# Designing a minibinder for an Rrf2 family regulator

The target is an Rrf2 family transcriptional regulator from Christensenella.

Target sequence: MKLQLATDYAIRILCYLHEHNNRLTTAADLSKELGITYLYFMKISGYLKQSGLLKSVQGCNGGYQLAKTAENISLYDVVKVIEGDITLNRCLEEDRFCSRDATEQCSMHRFLKNLQQELISKLDTLNISQLCEQY

Starting binder sequence: DELERRVRALGDARLLEAYRQARRLPQLSGRERERALRRLRRLAEGLPEVLFGDDDYYAEDASEEARRRRRVRREVADFLIEQEMRVQREIEAQ

Predicted structure:
């Protein structure tokens, strides 16, 4: 599994706003300061707004700011918004249904399911405020 | 071209113009390319943010026509993004 570049940029956007006291910041300034092309910023910010992590204020003095405090935004929240559901293998989704009893007894299936839950749990324990110390 | 016809059928003049600007970018260079890129960005400011947002939001609409229009918009948005990234990287490499 490989996280998209968009996830990295989403974290950068959220960290920047947090580190600048959640000051209202324009799309132009965010894209310039963070090295994100303008239209790609618009796509990423769209996902973040629809999920409730980011909000915007319209008008000539408008811009973007966090909709929740950085301490209340987990890394899992960001990953789920950008990547969707985390799955380590296709068999943890549809193939399990199609290969009924053998799949449930498969040690590989149990291992991957447990690893997936452990990954999600670890991502959920990290928040944006903690991650910003690295950015 | 085929995508342009589909975009035109949407009836969104701003989106169509943005697509045409992005279409021209690989054929331009120097100041002409920079001007076209700036124009594309200005056109994008006038486009609905939902066009660039979560595609699952649009899945709630059961209308077949709305699904077709959404797919075209998604394809255009991805194209605009790809062209901007490509050109911006070339400008910064100079």

The structures here are computed, not measured, so every effect on binding is a prediction.

## Leu80Lys

How should the Leu80Lys variant rank against the starting design in predicted binding?

Far below it. The binder's Leu80, in helix 4, only grazes target Leu39, and with lysine the complex has no reliable modeled arrangement. A charge may be unwelcome beside that hydrophobic side chain. The starting design remains the current lead.

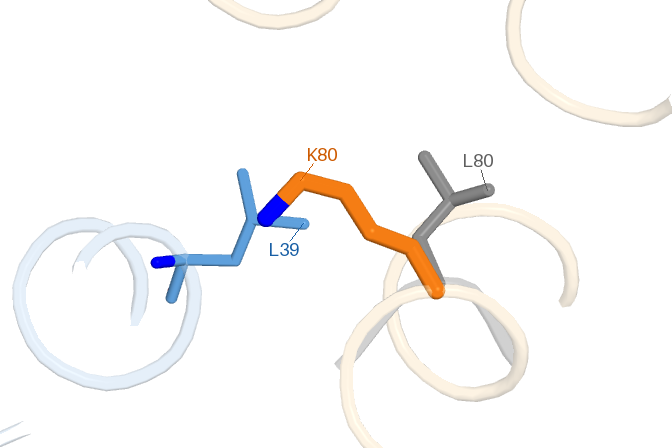
Leu80Lys near target Leu39, overlaid on the earlier pose, with the old side chain gray, the new one orange and target residues blue. Only one of the repeated predictions is pictured each time, with dashes for its possible hydrogen bonds; the text follows the consensus of the predictions, so the two can differ.

## Glu84Val

Is the Glu84Val variant predicted to bind better or worse than the current lead?

Far worse. Glu84, in helix 4, lies against target Thr37, Tyr38 and Leu39 and hydrogen-bonds to the backbone of the latter two. Valine's side chain cannot form such bonds, which probably explains why no dependable pose emerges. Glutamate stays.

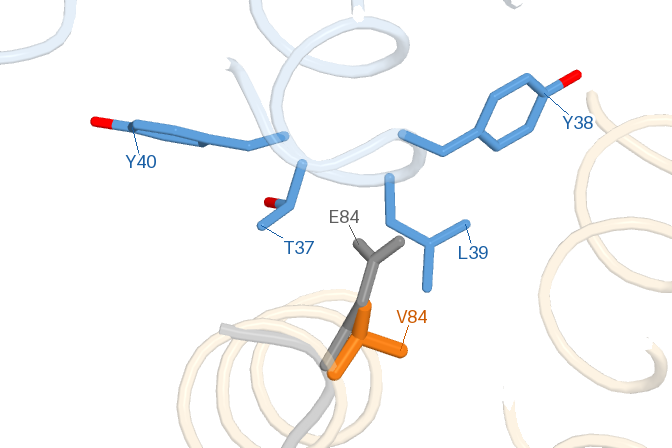
Glu84Val overlaid on the earlier pose, with target Thr37, Tyr38, Leu39 and Tyr40.

## Glu84Asp

Is there any predicted binding penalty from Glu84Asp?

Yes, a large one, and the binder's placement becomes uncertain. Aspartate keeps the negative charge but is one carbon shorter, so it may fail to reach the backbone of target Tyr38 and Leu39. Charge alone seems insufficient, and the mutation is dropped.

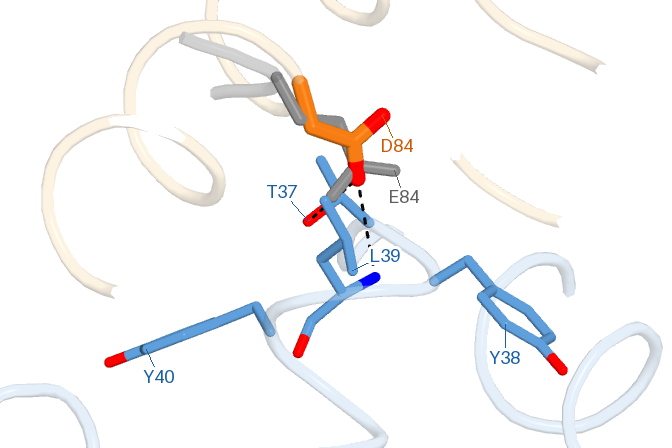
Glu84Asp with target Thr37, Tyr38, Leu39 and Tyr40.

## Glu49Gly + Leu80Phe

How does Glu49Gly + Leu80Phe look for binding?

Unremarkable, with predicted binding about unchanged. In helix 3, glycine gives up Glu49's faint contact with target Lys49. Phe80 brushes target Leu39 as leucine does, and the binder's Glu45 gains a hydrogen bond to target Tyr38. These small shifts bring no net advantage, and neither mutation is kept.

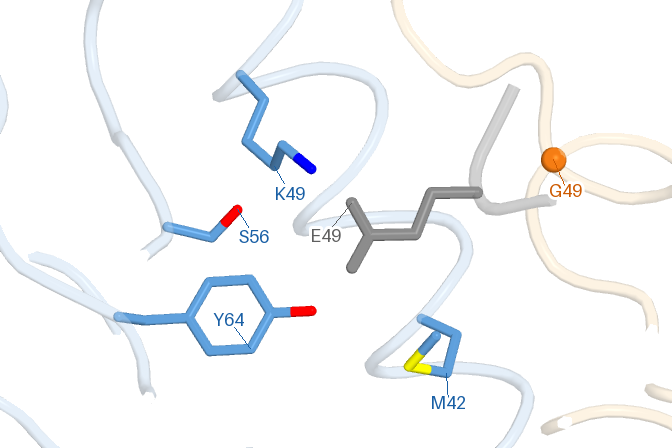
Glu49Gly with target Met42, Lys49, Ser56 and Tyr64.

## Phe52Leu + Gln88Ala

Does Phe52Leu + Gln88Ala compromise binding?

No, predicted binding is essentially intact. Phe52, in helix 3, rests against target Met42 and Lys43, and Gln88, in helix 4, against target Thr37. The smaller replacements only skim the same partners, suggesting that neither position needs its full bulk in this design. The current lead is unchanged.

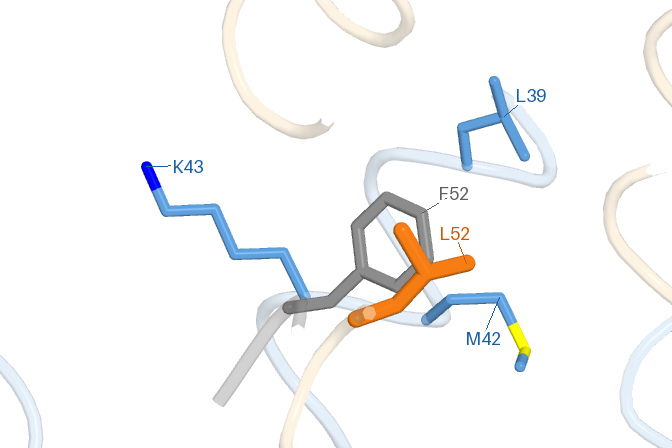
Phe52Leu with target Leu39, Met42 and Lys43.

## Tyr57Ser + Leu80Phe

Would Tyr57Ser + Leu80Phe be likely to loosen the binder's hold on the target?

Unlikely; the predicted hold stays about the same. Binder position 57, in a loop, makes no lasting target contact as tyrosine or serine. Phe80 again keeps a light touch on target Leu39, and the bond from binder Glu45 to target Tyr38 reappears. Phenylalanine seems tolerated, but the pair is not adopted.

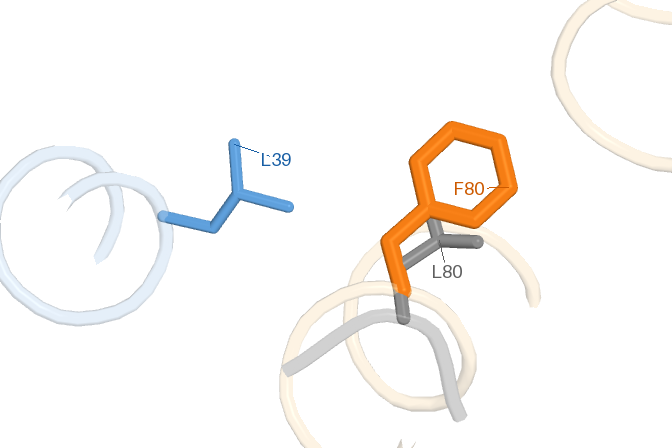
Leu80Phe beside target Leu39.

## Leu80Tyr + Met85Gln

Where should Leu80Tyr + Met85Gln rank against the current lead in predicted binding?

Below it. Tyr80 still grazes target Leu39. Met85, in helix 4, lies against target Thr37 and Tyr40, whereas glutamine keeps only Thr37. Binder Glu45 gains its bond to target Tyr38 here too. The added hydroxyl at 80 or the lost contact at 85 could be responsible, but this variant cannot separate them. It is set aside.

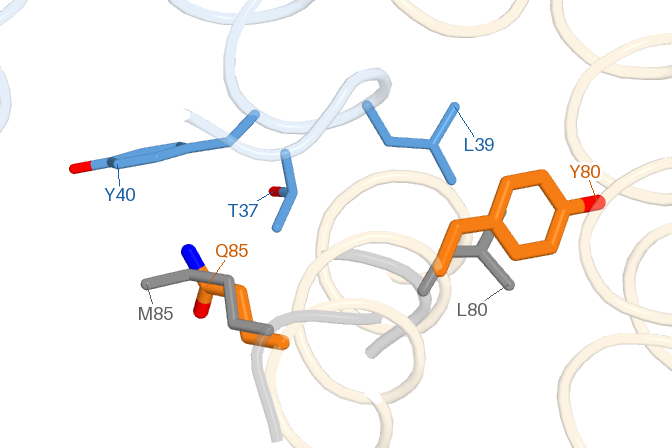
Met85Gln and Leu80Tyr with target Thr37, Leu39 and Tyr40.

## Asp78Ile

Would the Asp78Ile variant bind better or worse than the current lead?

Far worse, by prediction, with no trustworthy pose. Asp78, in helix 4, forms a salt bridge with target Lys43. Isoleucine offers that positive charge no partner, so the result suggests the bridge is an anchor. Aspartate is retained.

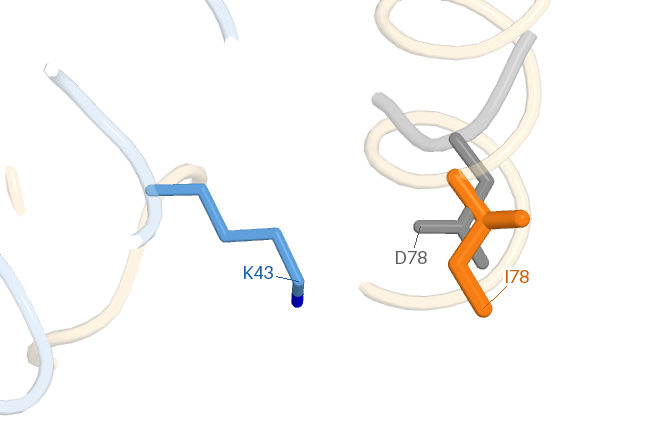
Asp78Ile beside target Lys43.

## Gly46Arg

Any predicted binding penalty from Gly46Arg?

None; it brings a gain. Binder position 46, in helix 3, has no persistent target contact before or after, so contacts do not explain the result. Arginine favors a helix more than glycine does and might steady this stretch. The variant becomes the current lead.

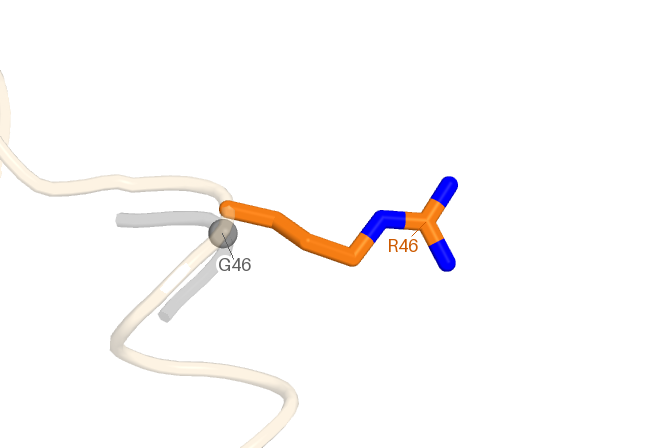
Gly46Arg, with no target residue near enough to be drawn.

## Gly53Glu

How does Gly53Glu look for binding?

Poor; predicted binding deteriorates. Gly53, late in helix 3, lightly touches target Gln50, and glutamate loses that contact. Binder Glu49 gains a salt bridge with target Lys49 and binder Asp54 meets target Tyr47, yet these do not compensate. Glycine may allow a backbone shape that glutamate resists. The current lead keeps Gly53.

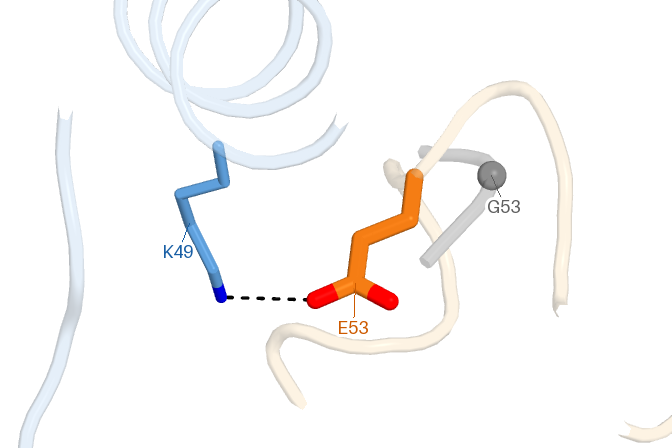
Gly53Glu with target Lys49.

## Tyr58Asn + Met85Gln

Does Tyr58Asn + Met85Gln compromise binding?

No, it is predicted to strengthen it. Binder loop position 58 has no regular target contact as either residue. In the current lead Met85 leans on target Tyr40, while Gln85 meets target Thr37 instead, and binder Asp54 gains contact with target Gln50. Met85Gln also appears in the losing pair with Leu80Tyr, so its effect may depend on context, and neither mutation can take sole credit. Both enter the current lead.

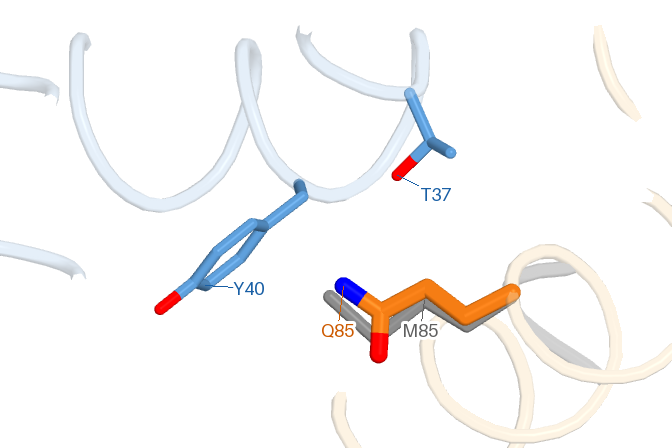
Met85Gln with target Thr37 and Tyr40.

## Tyr57His

Is Tyr57His likely to weaken the binder's hold?

Probably not; the modeled hold is about the same. Histidine reaches from the binder's loop to target Gln50, where tyrosine makes no consistent contact. An extra touch at this polar edge appears to be worth little, and Tyr57 stays.

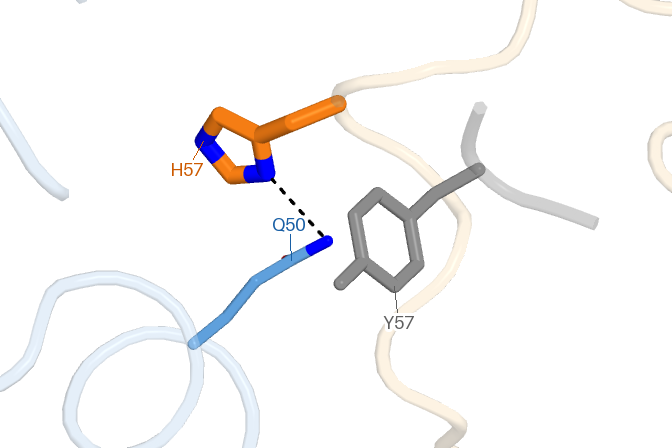
Tyr57His near target Gln50, with the old binder overlaid on the new pose.

## Gln85Pro

How should Gln85Pro rank against the current lead in predicted binding?

Far below it. Gln85 sits against target Thr37, and with proline the binder has no convincing placement. Proline lacks the backbone hydrogen that helical bonding needs, so it probably distorts helix 4 right beside the binder's Glu84. The mutation is discarded.

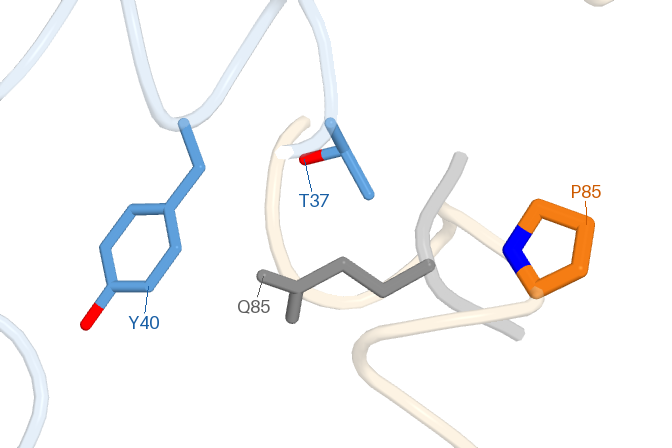
Gln85Pro with target Thr37 and Tyr40.

## Leu80Met + Glu84Tyr

Is Leu80Met + Glu84Tyr expected to bind better or worse than the current lead?

Far worse, and the modeled arrangement is unreliable. Leu80 only skims target Leu39, while Glu84 now hydrogen-bonds to target Thr37 as well as the backbone of Tyr38 and Leu39. Given the earlier mutations at 84, losing glutamate is the likelier cause, though methionine's share is unknown. Neither is kept.

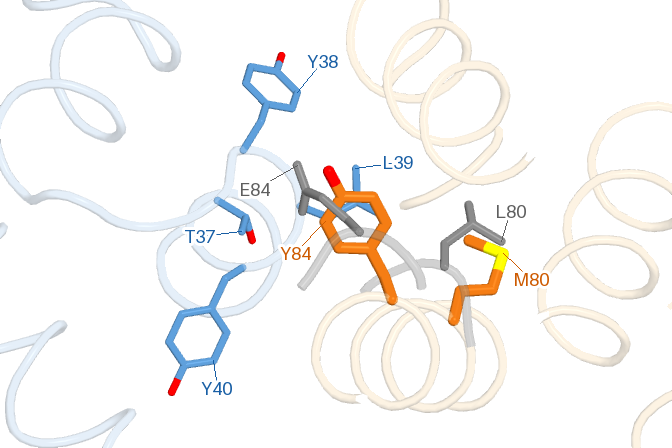
Glu84Tyr and Leu80Met with target Thr37, Tyr38, Leu39 and Tyr40.

## Ala44Gly + Pro48Leu

Is a binding penalty predicted for Ala44Gly + Pro48Leu?

No, a bonus. Both positions are in helix 3, and 44 brushes target Leu39 as either residue. Pro48 hardly reaches target Met42, whereas leucine settles against both Met42 and Lys43. Binder Glu45 also gains contact with Met42, binder Phe52 trades Met42 for target Gly46 and Tyr47, and binder Asp54 leaves target Gln50.

Leucine plausibly fills a hydrophobic gap and relieves a proline-strained helix, although its effect is not isolated. The pair becomes part of the current lead.

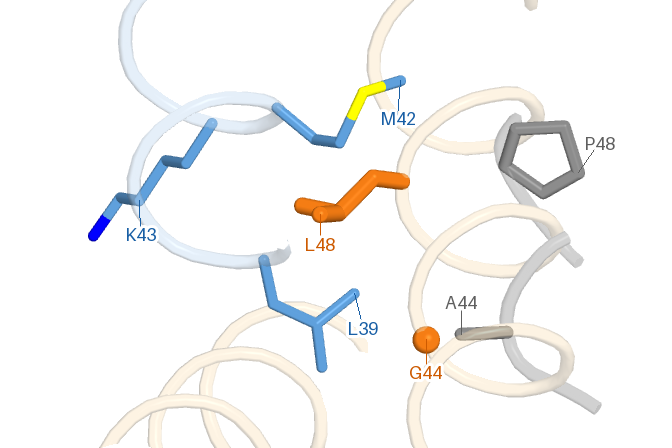
Pro48Leu and Ala44Gly with target Leu39, Met42 and Lys43, the old binder overlaid on the new pose.

## Ile81Phe

How does Ile81Phe look for binding?

Very poor; predicted binding falls sharply. Ile81, in helix 4, nestles among target Leu39, Tyr40 and Lys43. Phenylalanine touches the same residues, but the binder moves. Its Arg41 switches from target Tyr38 to Leu39, and its Glu45 loses both packing and hydrogen bonding with Tyr38. Binder Phe52 and Arg74 pick up target Gln50 and Tyr47, respectively, without making up the loss. The ring is probably too bulky, and isoleucine stays.

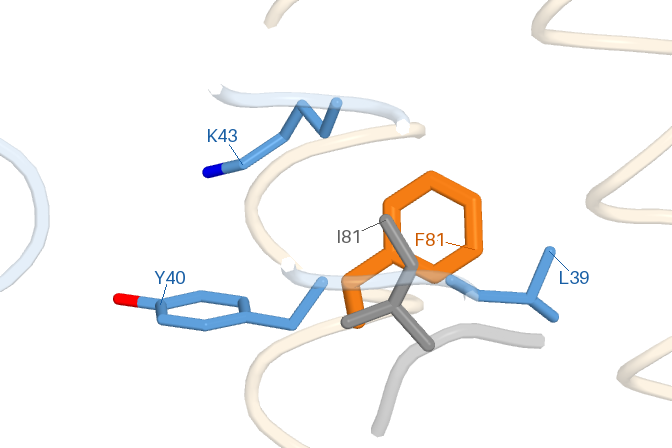
Ile81Phe with target Leu39, Tyr40 and Lys43.

## Arg41Glu + Arg74Asp

Does Arg41Glu + Arg74Asp compromise binding?

No, predicted binding holds about level despite the charge reversals. Glu41, in helix 3, lies against target Tyr38 as arginine does, suggesting that this contact relies more on the side chain's carbon stem than its charge. Asp74, in helix 4, loses only a glancing contact with target Tyr47. The current lead stands.

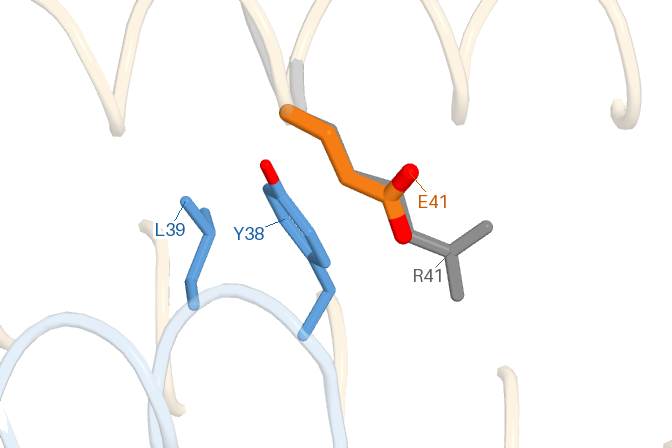
Arg41Glu with target Tyr38 and Leu39.

## Glu84Tyr

Would Glu84Tyr be likely to loosen the binder's hold?

Yes, the predicted hold is much weaker. Tyrosine still lies against target Thr37 and Leu39, but loses contact with Tyr38 and all of glutamate's hydrogen bonds. Binder Glu45 also leaves target Met42, while binder Phe52 gains target Gln50. As with valine and aspartate, the replacement apparently cannot put a carboxylate where the target's backbone needs one. Glu84 is retained.

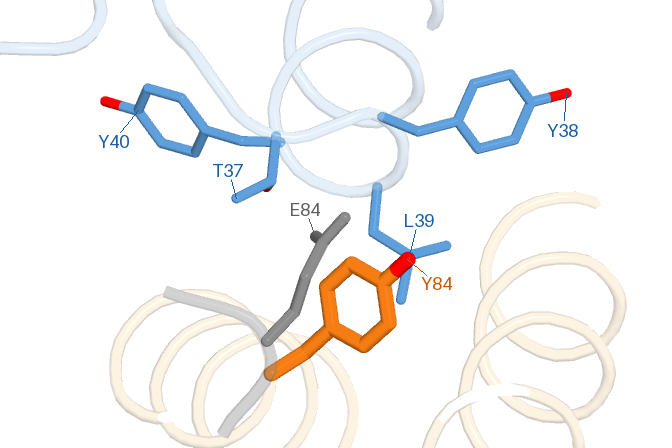
Glu84Tyr with target Thr37, Tyr38, Leu39 and Tyr40.

## Arg41Glu + Glu45Ala

Where should Arg41Glu + Glu45Ala rank against the current lead in predicted binding?

About level with it. Glu41 again preserves the contact with target Tyr38. Glu45, in helix 3, hydrogen-bonds to Tyr38 and rests against it and target Met42, while alanine merely grazes those residues and target Leu39. That hydrogen bond seems dispensable, at least in this pairing. Neither mutation is carried forward.

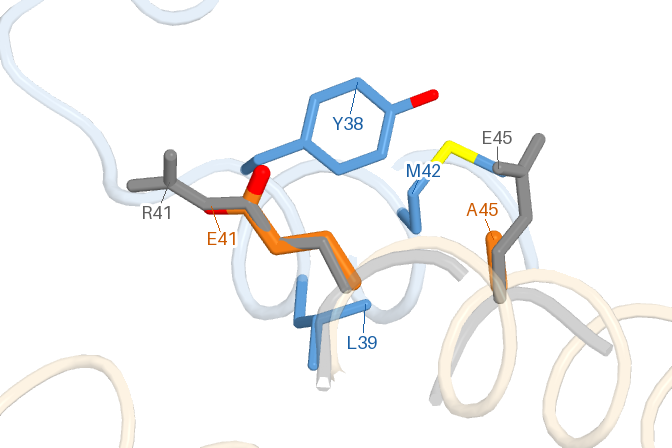
Glu45Ala and Arg41Glu with target Tyr38, Leu39 and Met42.

## What this target wants from a binder

The best design carries Ala44Gly + Gly46Arg + Pro48Leu + Tyr58Asn + Met85Gln. It is predicted to bind far better than the starting design, with a confidently modeled interface.

Final binder sequence: DELERRVRALGDARLLEAYRQARRLPQLSGRERERALRRLRRLGERLLEVLFGDDDYNAEDASEEARRRRRVRREVADFLIEQEQRVQREIEAQ

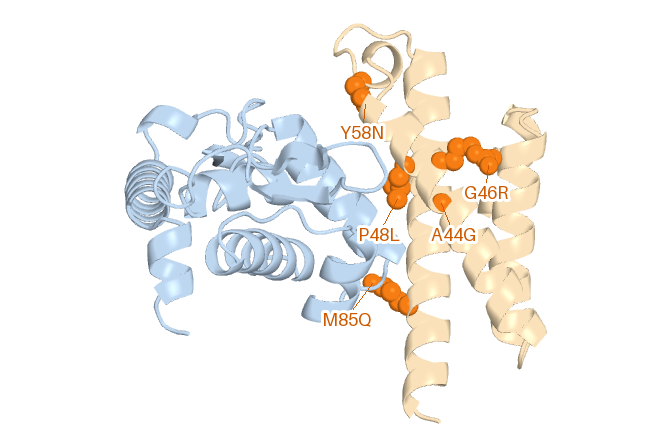
The final complex, with the target pale blue, the binder pale orange and side chains that differ from the start as orange spheres.

The predictions favor three anchors on the binder's helix 4. Position 84 wants glutamate, long enough to hydrogen-bond to target Thr37 and the backbone of Tyr38 and Leu39. Position 78 wants an acidic partner for target Lys43. Position 81 wants a compact hydrophobic side chain such as isoleucine among target Leu39, Tyr40 and Lys43. Nearby, the binder's Gln85 and Gln88 lie against target Thr37, and position 80 does best with nonpolar leucine or phenylalanine.

On helix 3, the predictions favor hydrophobic cover, with Leu48, introduced alongside Gly44, against target Met42 and Lys43, and Phe52 against target Lys43, Gly46 and Tyr47. They also prefer arginine to glycine at binder position 46, away from the target. Binder positions 41 and 45, beside target Tyr38, appear more forgiving.

The changes to avoid, by these predictions, are replacing Glu84, removing the charge at 78, and putting a bulky ring at 81, lysine at 80, proline at 85 or glutamate at 53. New contacts around the edge do not appear to make up for a disturbed anchor.